# A helical minibinder against a GyrI-like protein

The surface covered by the binder belonged to a GyrI-like domain-containing protein from an unclassified Paenibacillus. It was made of helices, strands and loops, with aromatic and aliphatic side chains lying alongside charged ones.

Target sequence: MMKSIVEQQGTLKLAGFGVRTTNQEEAGPNGRIPALWTQYFQLAGTHSNEAQAQDDFIYGVYTDYETDASGAYTAFIGHAYDLDLPMTTETTGASAAANIQQIVVPSSMYRVFETRRGPMPQVVIEAWQEIWAYYETAAEQRAYTGDFERYDKNDYQDGEAAVRIYIAIKG

Starting binder, 65 residues: SEELEKLLKEVREAAKKQKDKNKKIYYYFFPFGILLDIELAGRPPAPEKVKEYRKGFEKLKKRLQ

The binder met this surface mainly through its second helix, with some contact from its third. All structures, and all gains, losses and ties in binding, were computed estimates rather than measurements. Each variant was made by replacing binder residues in the running best, initially the starting design.

## Y28M/L35F/R63V

Binder Y28 lay against target Y156, D158 and G159, hydrogen bonding to the D158 backbone. L35 touched target P121, while R63 touched target T46 and bonded to the Q42 backbone. The variant reduced predicted binding. M28 kept only target Y156, F35 stayed on P121, and V63 rested on G45 and T46. Losing the hydrogen bonds may have mattered, but no single replacement could be blamed.

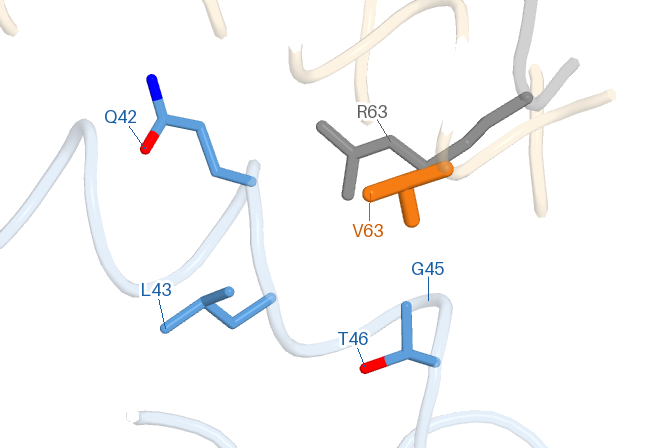
R63V is shown near target Q42, G45 and T46, with the old side chain gray, the new one orange and target residues blue. These views use one predicted model apiece and draw its polar contacts as dashes; some don't hold up in repeat predictions, and the text doesn't count them.

## G33W

Binder G33 grazed target P34, W37 and T38. With tryptophan there, modelled binding became much looser, and no reliable pose emerged. Glycine lets a helix approach its partner closely, so the indole probably had no room.

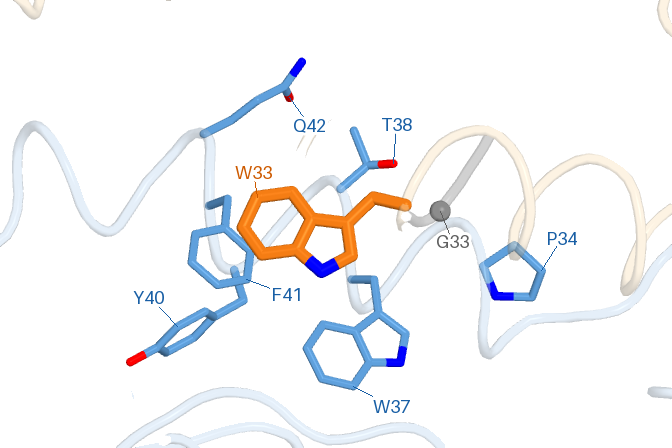
G33W is overlaid on the earlier pose beside target P34, W37 and T38.

## Y26N

Binder Y26 rested on target F41, A44 and G45 and hydrogen bonded to E50. The predicted affinity conferred by Y26N exceeded that of the running best, and it was carried forward. N26 only brushed target F41 and G45, while binder R63 switched its backbone bond from target Q42 to F41. The smaller side chain may have eased crowding, though the contacts alone did not explain the gain.

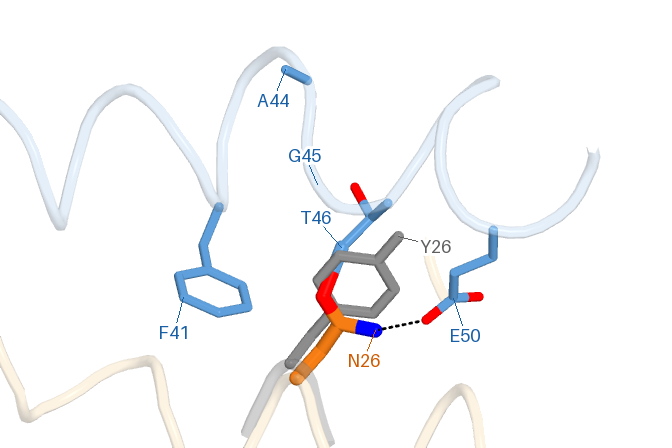
Y26N is shown with target F41, A44, G45 and E50.

## A41G

Binder A41 lightly touched target G28 and P29. The computed effect of A41G was neutral, and it was not kept. G41 skimmed target A27 and G28. Elsewhere, new hydrogen bonds, including binder E39 to target Q122, may have offset lost packing.

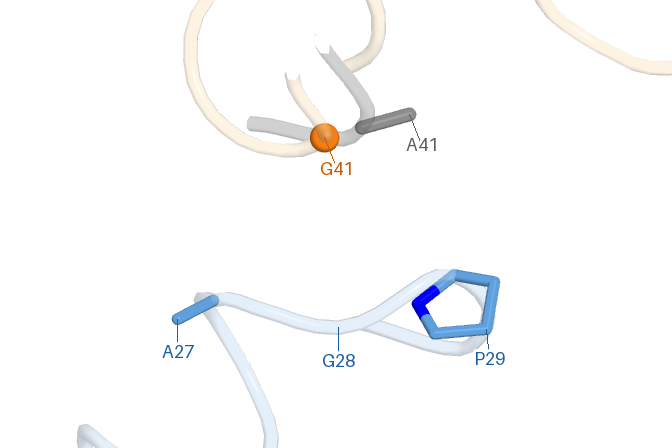
A41G is shown beside target A27, G28 and P29.

## F29W/L40I

Binder F29 sat among target W37, F41, I58, Y151 and Y156, and L40 touched target P34. Benchmarked against the running best, this variant ranked lower for predicted binding. W29 gained target M120 and a bond to the K153 backbone but lost W37 and I58, while I40 made only glancing contact. Either the larger ring or the branched isoleucine could have fitted less well.

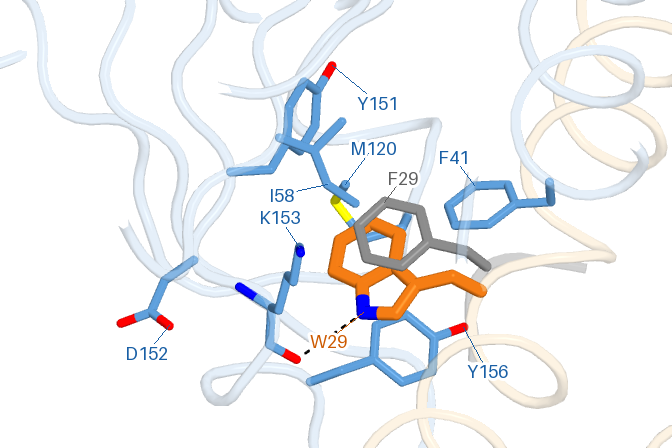
F29W is shown among target F41, I58, M120, Y151, K153 and Y156.

## N22D/Y28E/A41G

Binder N22 had no steady contact, Y28 lay on target Y156, D158 and G159, and A41 grazed target G28 and P29. Predicted affinity declined steeply, and the model could not place the binder with confidence. Added negative charge near target acids was a possible cause, but this combination could not establish it.

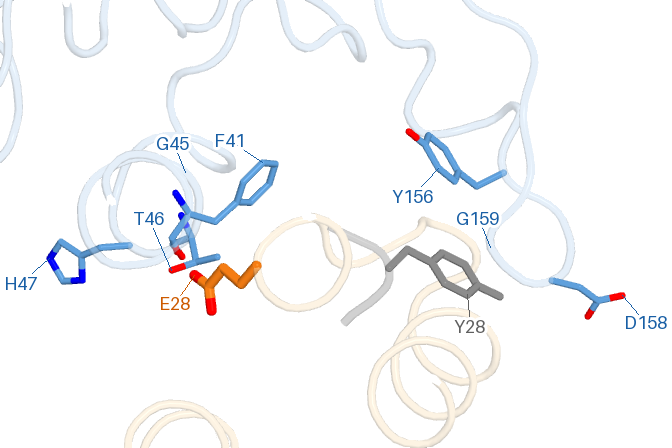
Y28E is overlaid on the earlier pose near target Y156, D158 and G159.

## F32K/E39I

Binder F32 nestled against target W37, M120, P121 and Y151, and E39 lay on target I125. The pair greatly reduced predicted binding and left no dependable pose. Burying lysine's charge among nonpolar groups would be costly, although E39I may also have contributed.

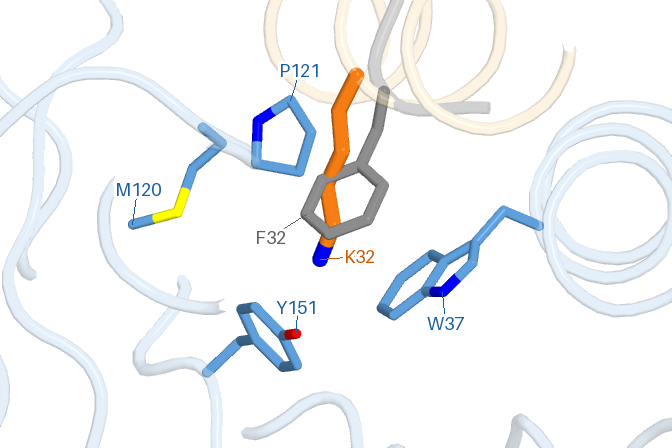
F32K is overlaid on the earlier pose among target W37, M120, P121 and Y151.

## N26S/F29E/G56A

Binder N26 brushed target F41 and G45, F29 occupied its largely aromatic pocket, and G56 just reached target Q42. These replacements gave far looser modelled binding, with the pose uncertain. A carboxylate in that pocket was the likeliest problem, though it was not tested alone.

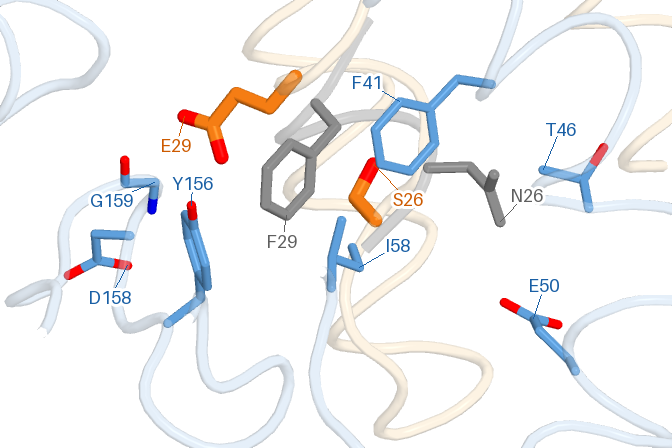
F29E and N26S are overlaid on the earlier pose near target F41, E50, I58 and Y156.

## L40H

Binder L40 packed against target P34. The predicted affinity conferred by L40H trailed that of the running best by a wide margin, and no convincing pose formed. A flat, polar imidazole probably substituted poorly for leucine against the nonpolar proline ring.

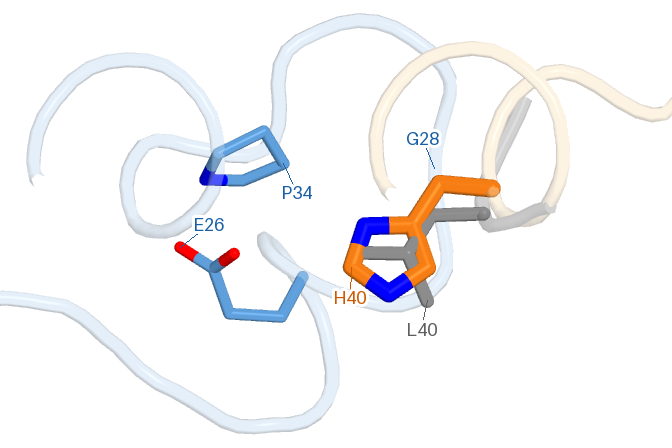
L40H is shown with target E26, G28 and P34.

## Q18E/N22D/Y28E

Binder Q18 and N22 made no steady contact, while Y28 lay along target Y156, D158 and G159. The computed effect was favorable for binding, and all three replacements were carried forward. E28 touched target Q157 and bonded to the D158 backbone, binder F30 gained target T38, and E18 stayed out of contact.

Yet D22 sat near target E50, and E28 near the D158 carboxylate, both like-charge pairings. N22D/Y28E had also fared very poorly with A41G in place of Q18E. The contacts did not explain this reversal, and charge repulsion alone could not account for both results.

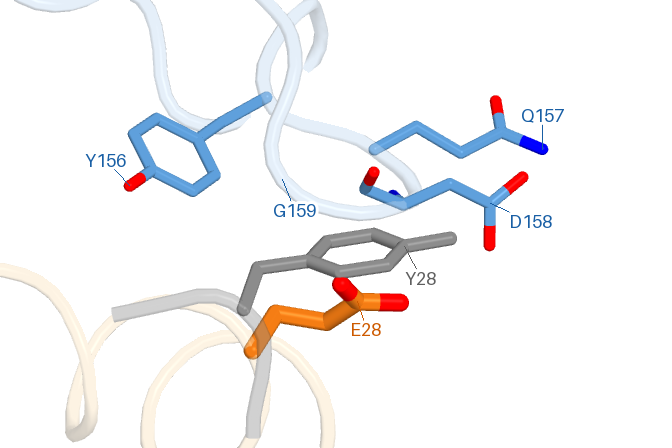
Y28E is shown beside target Y156, Q157, D158 and G159.

## I25V

Binder I25 touched target K153 and Y156. The variant ranked about equally with the running best for predicted binding and was set aside. V25 kept only target K153, suggesting that reaching Y156 from here mattered little.

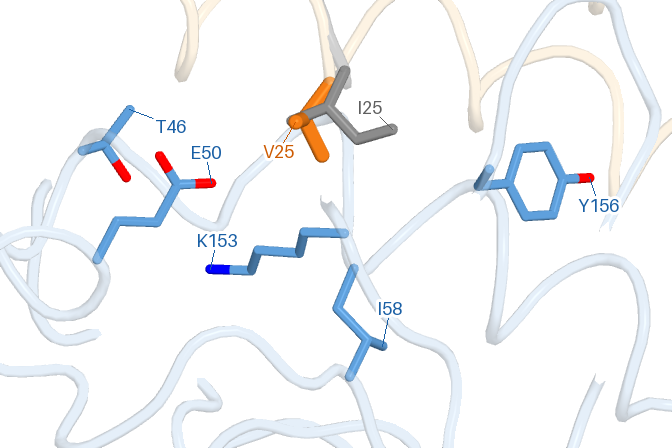
I25V is shown near target K153 and Y156.

## L36V

Binder L36 spanned target P34, P121 and I125. Predicted affinity fell sharply. V36 reached only target P121, while binder E28 lost its backbone bond and F29 lost target W37. Valine was apparently too short to bridge the site, and the disturbance seemed to spread along the helix.

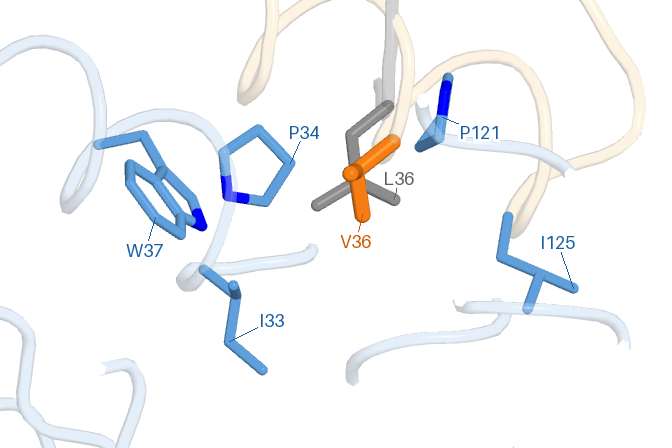
L36V is shown among target P34, W37, P121 and I125.

## E39F

Binder E39 rested on target I125. E39F reduced predicted binding severely, leaving no trustworthy pose. The earlier variant containing E39I had behaved similarly, so this position may have needed a flexible side chain with a polar tip.

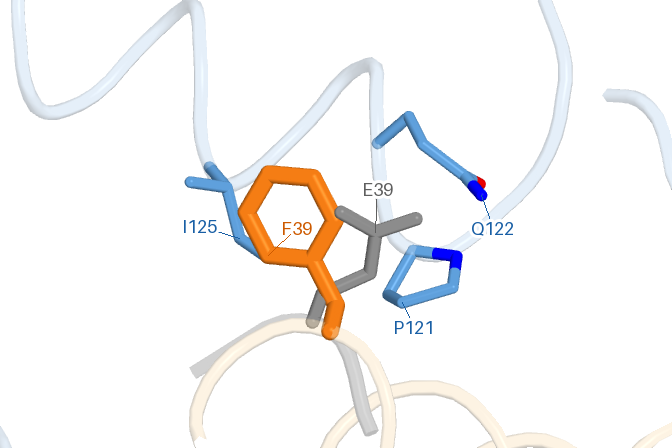
E39F is shown beside target P121, Q122 and I125.

## I25V/P31Y

Binder I25 touched target K153 and Y156, while P31 had no steady contact. Modelled binding held steady, and neither replacement was kept. V25 again lost target Y156, and Y31 stayed off the interface. Binder Y53 and L60 gained target T38 and Q42, respectively, without evident net benefit.

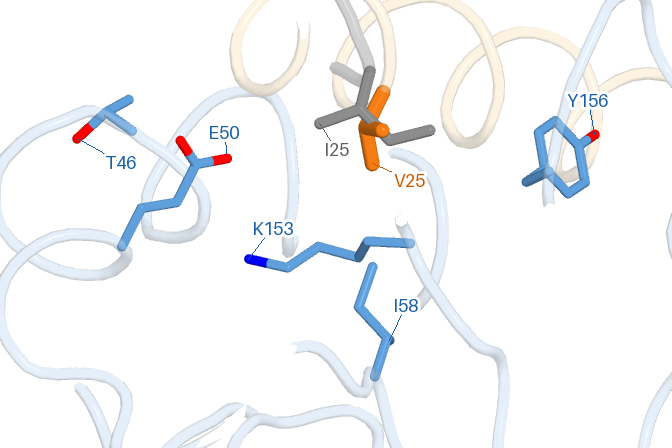
I25V is shown with target I58, K153 and Y156.

## L35F

Binder L35 lay on target P121. The predicted affinity conferred by L35F fell short of the running best. F35 still touched P121, but binder I25 lost target Y156 and E28 lost its bond to the D158 backbone. The bulkier ring may have shifted the helix, and may likewise have hurt the first variant.

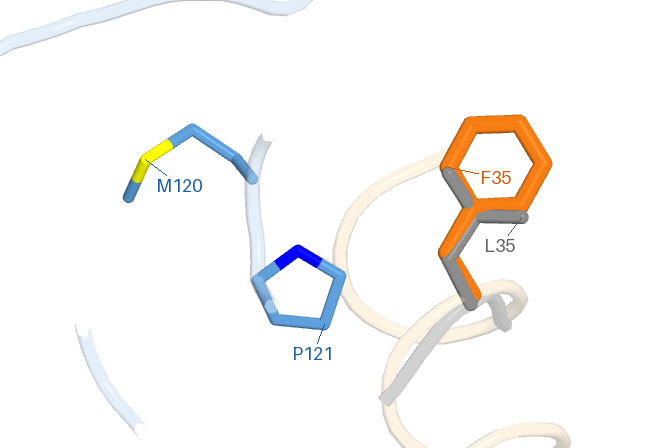
L35F is shown beside target M120 and P121.

## P31Y/A41G

Neither binder P31 nor A41 had a steady contact in the running best. The computed effect was favorable, and both replacements were carried forward. Y31 remained out of contact and G41 grazed target G28. In the third helix, binder K49 bonded to the target G31 backbone and Y53 settled on target A35 and T38. Changing a proline and an alanine may have adjusted the second helix and its neighbor. Each replacement had appeared in a neutral variant, so neither earned the credit alone.

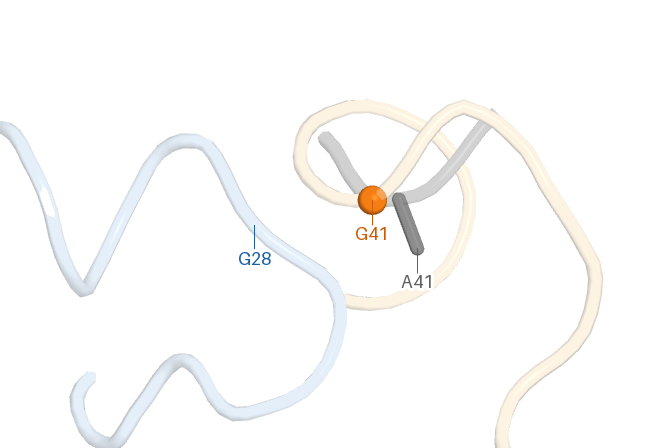
A41G is shown next to target G28.

## E28F/F30M/F32E

Binder E28 bonded to the backbone of target D158 and G159, F30 touched target T38, and F32 packed against target W37, M120, P121 and Y151. This variant ranked far lower for predicted binding. F28 packed without those bonds, and M30 kept target T38. E32 bonded to target Y156 but lost W37, P121 and Y151. As with F32K, a charge in this nonpolar site was a plausible cause, though neither replacement was isolated.

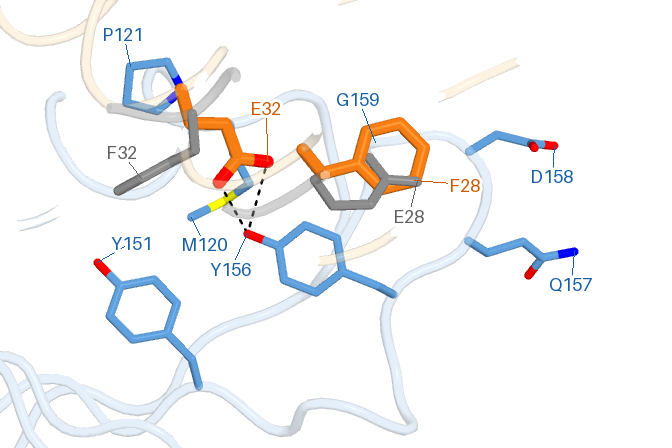
F32E and E28F are shown near target M120, P121, Y151, Y156 and D158.

## The final design

The overall best carried Q18E/N22D/Y26N/Y28E/P31Y/A41G. Its predicted binding was far better than the starting design's, and its modelled interface was confident.

Final sequence: SEELEKLLKEVREAAKKEKDKDKKINYEFFYFGILLDIELGGRPPAPEKVKEYRKGFEKLKKRLQ

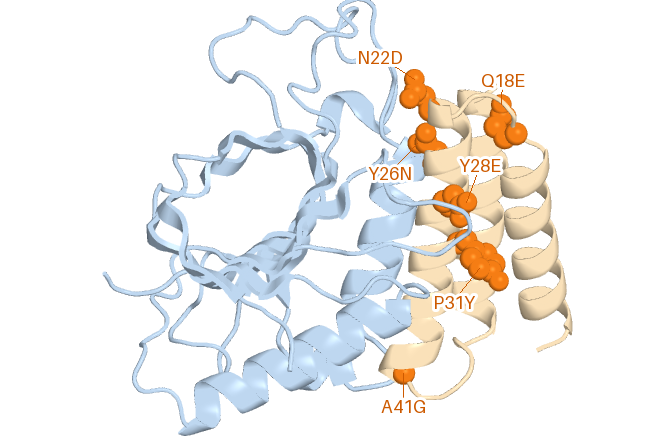
The whole complex is shown with the target pale blue, the binder pale orange and the side chains changed from the start as orange spheres.

## What this target wants

The predictions favored a nonpolar core on the binder's second helix: phenylalanines at 29 and 32 against the target's W37 and Y151 region, and leucines at 35, 36 and 40 along target P34, P121 and I125. Glycine suited the close approach at binder position 33.

Around that core, they favored asparagine over tyrosine at binder position 26, and glutamate at 39 beside target Q122 and I125. The best design also bonded to the target backbone through E28, K49 and R63, while position 25 accepted isoleucine or valine.

The predictions argued against bulky rings at binder positions 33, 35 and 39, valine at 36 and histidine at 40. Charges at 29 and 32 also looked unfavorable, although they were only tried alongside other replacements.